Side-chain replacements in a minibinder against FliT

The binder covered a mostly helical surface of the flagellar protein FliT from Paenibacillus, where nonpolar side chains lay among charged ones. All structures and outcomes described here were computed predictions, untested by experiment.

Target sequence: MKQLIDELELKTNELLDILDNADYEEIEEFVENRQVLVDSILAEVIQHKMDPEDEQRLKVLLSHDQVIVGKIVSLKAEAQEWLQQRKRIKAQRSAYENPYSADSLLMDRRK

Starting binder, with two helices joined by a loop: MTKEEFLSRVRRIYKAFQSFRELSDLKIRILGGYTEEEAKKAEEYFDKMEKEFEELIKEIEEA

The two are predicted to dock like this:
């Protein structure tokens, strides 16, 4: 049990160190490695009761999920932005539509 | 970046997101750290995000 939690902690900290610059590949690799470790932890919990210290370490470690999921959501938002930009280009190429209405709203996502 | 490249990227991070959803149920059921209210909020959040991912994928495919 403790070795699995140690390894999960190491992998999680490695991702957190680069999280701001992480891209799709780093996130995907981390999630795959994490899945293997968590599956192994579950297999041990079925056979052996987890002591309170290991349980607390795992709870703290998994609390980082929120910031990692936040990164995944930000990557989704970047894809949404790409889609809106593509729609704007299509509308401009129609050339016959009002250029000030939807384009202005869609271009300024900082609001 | 091409449409197909973006579609592939979005599908991969959607799969990654779904992995976190599966493990959230583990945290609630086995580790016992969440109230019923917190579990409900987490479920609503995951439901909303999965719907948004699916809609985004569909819109990219149609673009």
């Amino acid at each position: 049990m403790k070795q699995l939690i140690d390894e999960l902690e190491l992998k999680t900290n490695e991702l957190l160190d680069i999280l701001d610059n992480a891209d799709y590949e780093e996130i995907e690799e981390f999630v795959e490695n994490r899945q293997v470790l968590v599956d192994s932890i579950l297999a041990e919990v079925i056979q052996h009761k987890m002591d309170p210290e290991d349980e607390q370490r795992l709870k703290v470690l998994l609390s980082h999920d929120q910031v990692i999921v936040g990164k995944i959501v930000s990557l989704k938002a970047e894809a949404q932005e790409w889609l809106q930009q593509r729609k704007r280009i299509k509308a401009q190429r129609s050339a016959y539509e009002n250029p000030y209405s939807a384009d202005s709203l869609l271009m300024d996502r900082r609001k | 970046m091409t449409k197909e490249e973006f579609l592939s990227r979005v599908r991969r991070i959607y799969k990654a997101f779904q992995s976190f959803r599966e493990l959230s149920d583990l945290k609630i059921r086995i580790l016992g750290g969440y109230t019923e209210e917190e579990a409900k909020k987490a479920e609503e959040y995951f439901d909303k995000m999965e719907k948004e991912f699916e809609e985004l994928i569909k819109e990219i495919e149609e673009a």

Each trial altered the reference, the best binder up to that point, and was compared with it.

The first trial combined K3W, I13R and F20W in the first helix. K3 had grazed target W82, I13 had touched target Y24, L75 and K76, and F20 had sat among target V31, R34, D65, I68, V69 and I72. Swapping these in left a binder predicted to be weaker. W3 and R13 made new contacts, but W20 kept only target D65 and V69, perhaps because its larger ring fitted poorly.

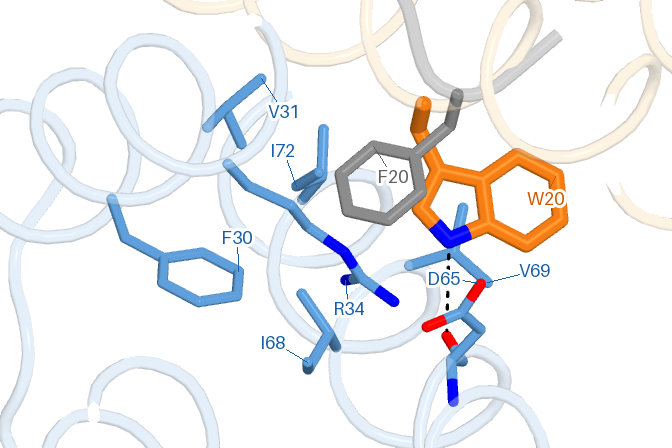
F20W beside target V31, D65, V69 and I72, with the old side chain gray, the new one orange and target residues blue. Each close-up shows one of several predicted models, with close polar atoms joined by dashes; a bond that most other predictions lack is treated as absent in the text.

Next came V10Y and F20K. V10 had skimmed target Y24 and A79, while F20 occupied its largely nonpolar pocket. When both were applied, contact with the target was expected to weaken sharply. The binder could not be placed reliably, so the cause was uncertain, although burying a lysine's charge is usually costly.

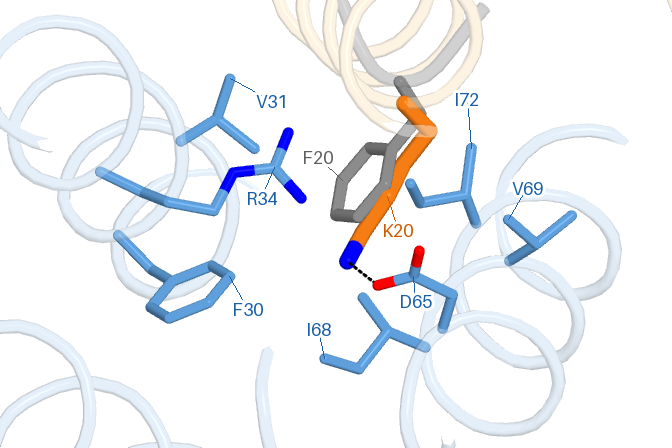
F20K with target V31, R34, D65 and I72.

I60L changed a second-helix residue that rested against target L83. With it, the modelled association seemed to hold. L60 also reached target W82, to no evident benefit, and the reference stayed unchanged.

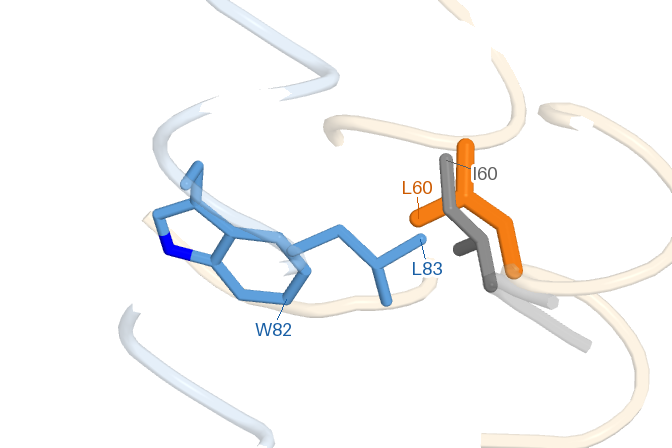
I60L with target W82 and L83.

F6I replaced a first-helix ring that leaned on target W82. The swap gave a predicted stronger binder, which became the reference. I6 touched target A79 as well as W82, and binder R9 gained a salt bridge to target E78. The smaller side chain may have let this end settle better.

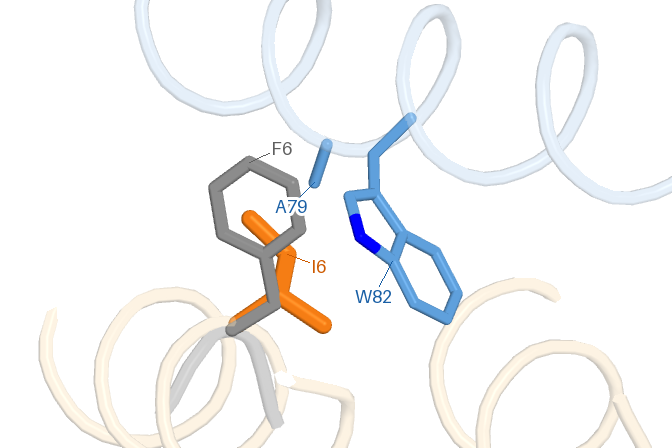
F6I with target A79 and W82.

I6M and L23F followed, at residues touching target A79 and W82, and target R34 and V38, respectively. Once they were applied, contact was expected to strengthen, and both were carried forward. M6 kept the same partners, while F23 added target Q35. The ring plausibly filled more space, though neither replacement was tried alone.

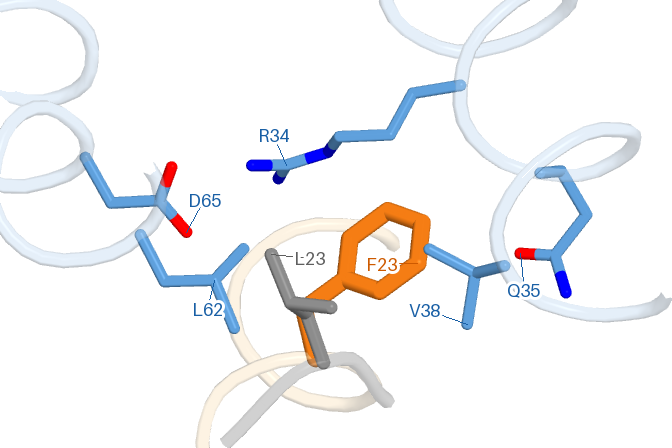
L23F with target R34, Q35 and V38.

R9Q was paired with I13R. R9 had formed salt bridges with target D23 and E78, and I13 had lain against target Y24 and L75. With this pair, the predicted association deteriorated greatly. R13 retained its neighbors, but neutral Q9 lost both bridges. Either that loss or the new charge beside nonpolar surface could have been responsible.

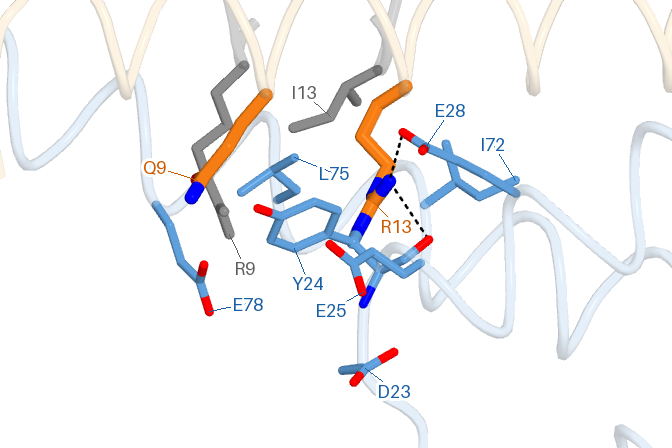
R9Q and I13R with target D23, Y24, L75 and E78.

L26I altered a late first-helix residue touching target L42. Swapping it in left the binder predicted to bind much like the reference, and it was not kept. I26 also met target L42, suggesting that either nonpolar shape sufficed.

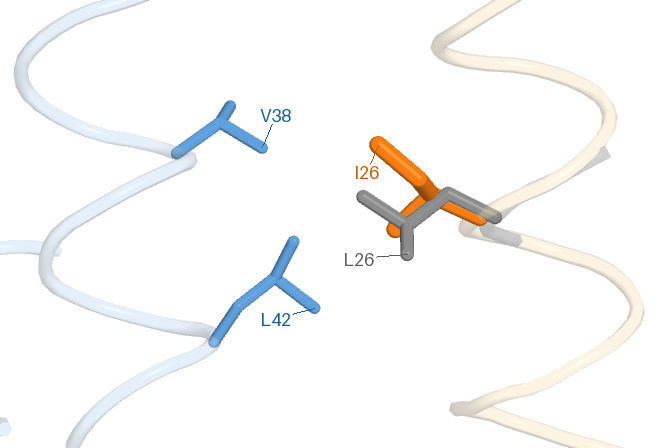
L26I with target V38 and L42.

L56I made the same exchange in the second helix, where leucine touched target Q80. When it was applied, contact was expected to weaken. I56 added target K76, but binder M49 lost its hold on that lysine. Isoleucine branches closer to the backbone and may have disturbed the local fit.

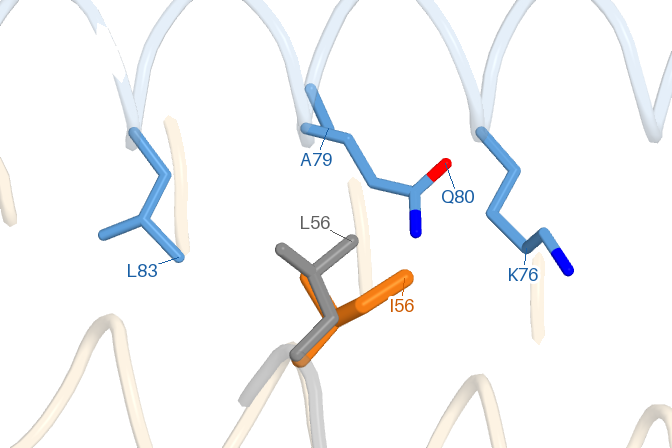
L56I with target K76, A79, Q80 and L83.

F20I and M49R changed the pocket phenylalanine and a second-helix methionine lying against target K76. With both, the computed association seemed to hold, and neither was adopted. I20 retained target V31, D65, I68 and V69, apparently enough nonpolar contact to serve. R49 met target V73 but brought a positive charge near K76.

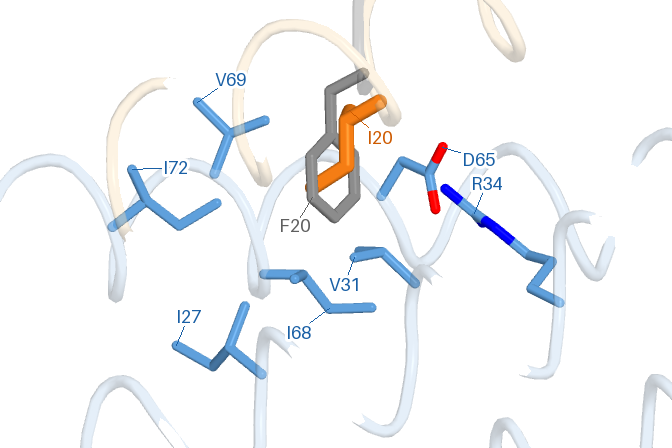
F20I with target V31, D65, I68 and V69.

R12H replaced a first-helix arginine that touched target Y24 and formed a salt bridge with target E28. The swap left predicted binding about level, and the reference stood. H12 stayed against Y24 and hydrogen-bonded to E28, which probably compensated for the bridge.

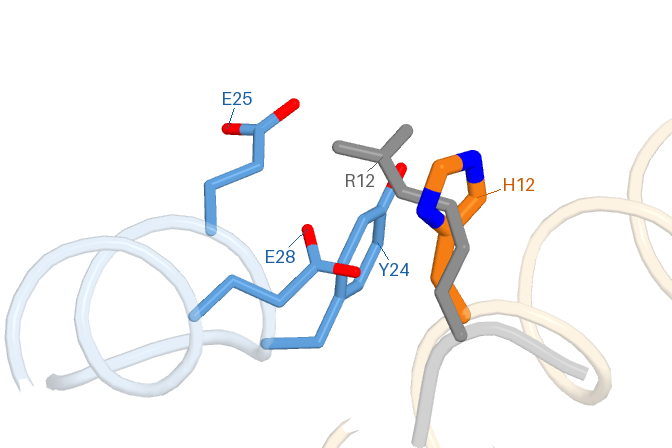
R12H with target Y24, E25 and E28.

F17N, L56F and E59N spanned both helices. F17 had covered target V69 and I72, L56 had met target Q80, and E59 had met target L83. When these were applied, contact was expected to weaken severely. F56 added target K76, whereas N17 only brushed I72 and N59 only brushed L83. Lost nonpolar cover at 17 was a likely contributor, though not isolated.

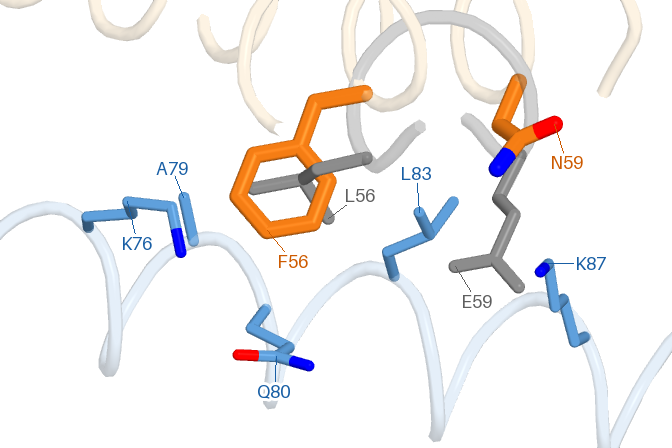
L56F and E59N with target K76, Q80, L83 and K87.

S19G, K27M and A63L came next. S19 had touched target V31, K27 had touched target L62, and the terminal A63 had grazed target L83, R86 and K90. With these, the predicted association improved, giving a new reference. G19 made little contact, M27 met target L58, and L63 settled against target W82, L83 and R86. Added nonpolar contact may have helped, but the credit could not be divided.

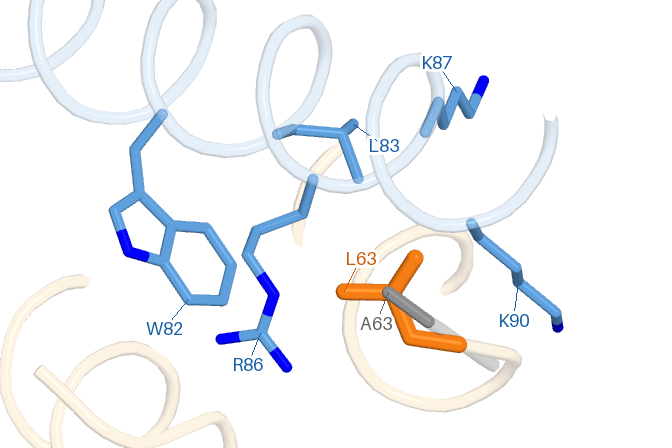
A63L with target W82, L83, R86 and K90.

L26I returned with E59M. L26 still touched target L42, while E59 touched target L83 and now formed a salt bridge with target K87. Swapping them in left predicted binding about the same, so neither was kept. I26 added target V38, and M59 kept L83 without the bridge, which therefore looked dispensable.

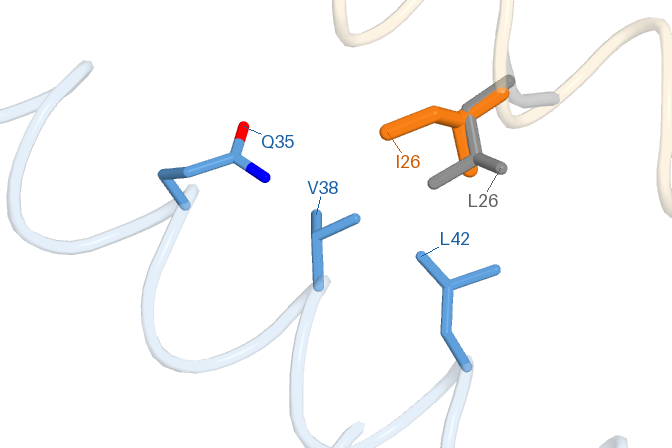
L26I with target Q35, V38 and L42.

L26A, E59D and E62K revisited those two residues and added one that skimmed target K90. When they were applied, contact was expected to persist at much the same strength, and the reference remained. A26 lost target L42, D59 lost the bridge, and K62 stayed marginal. Binder I30 picked up target L42, possibly covering for the shortened side chain.

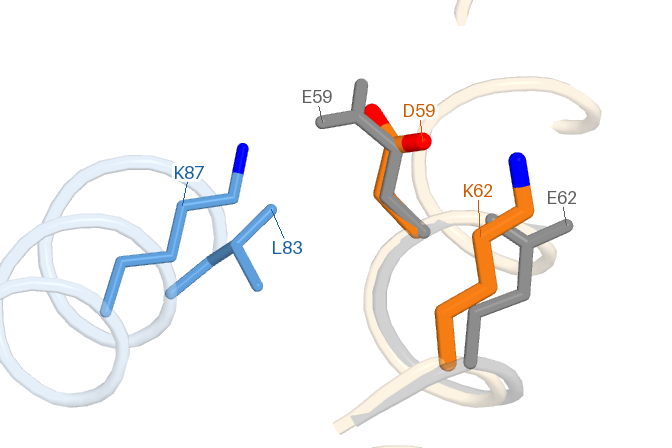
E59D and E62K with target L83 and K87.

R9Q, F20W and E62V were then combined. R9 had formed a salt bridge with target D23, F20 had filled its pocket, and E62 had hardly reached target K90. With these, the modelled association deteriorated markedly. Q9 lost the bridge, V62 remained peripheral, and W20 again kept only target D65 and V69, despite hydrogen-bonding to D65. The lost bridge and poor pocket fit probably outweighed that bond.

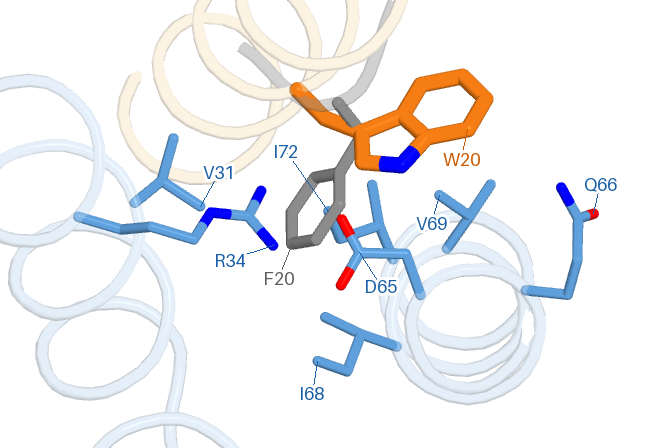
F20W with target V31, D65, V69 and I72.

F20A, Y45F and F53L changed the pocket residue and second-helix rings touching target V69, and target I72 and K76, respectively. Swapping them in gave a binder predicted to be far weaker. F45 kept V69, L53 lost I72, and A20 scarcely reached the pocket walls. The emptied pocket was the likeliest cause, although the replacements were not separated.

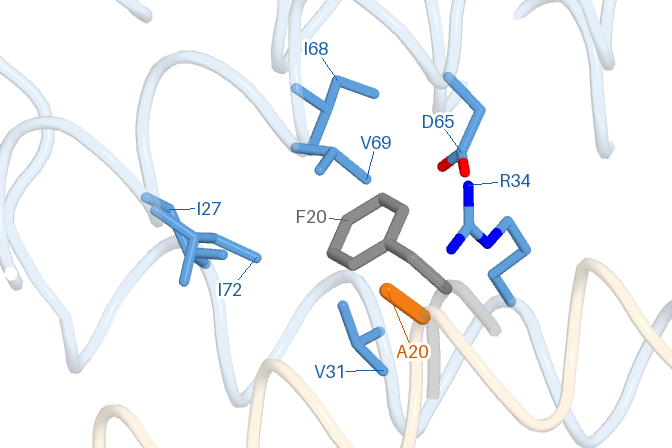
F20A with target V31, R34, D65 and V69.

The best design overall carried F6M, S19G, L23F, K27M and A63L. It was predicted to bind far better than the start, with a confidently modelled interface.

Final binder: MTKEEMLSRVRRIYKAFQGFREFSDLMIRILGGYTEEEAKKAEEYFDKMEKEFEELIKEIEEL

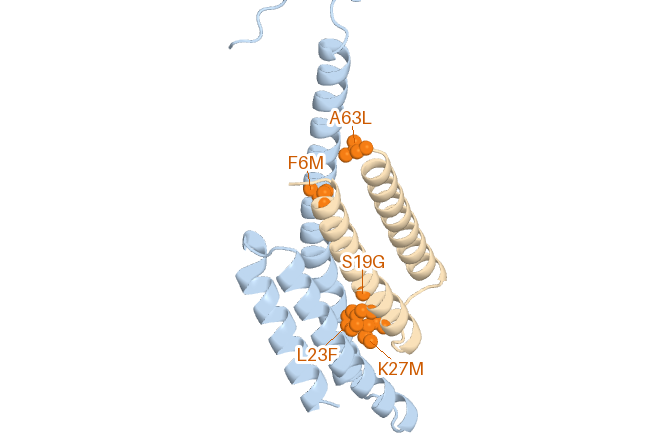
The final complex, with the target pale blue, the binder pale orange and side chains differing from the start as orange spheres.

The predictions favored a nonpolar core, with binder F20 in the pocket around target V31, I68, V69 and I72, flanked by binder F17 and F23. Isoleucine at 20 was tolerated, whereas every combination containing tryptophan, lysine or alanine there fared worse. Near target A79, W82 and L83, the preferred designs had isoleucine or methionine at binder position 6 and leucine at 56 and 63. They also had methionine at 27, against target L58.

At the rim, the predictions favored keeping binder R9 opposite target D23, and I13 against target Y24, while positions 12, 26, 59, 60 and 62 accepted the alternatives in otherwise neutral trials. They argued against isoleucine at 56 and, less certainly because these came only in combinations, against glutamine at 9, arginine at 13 and asparagine at 17.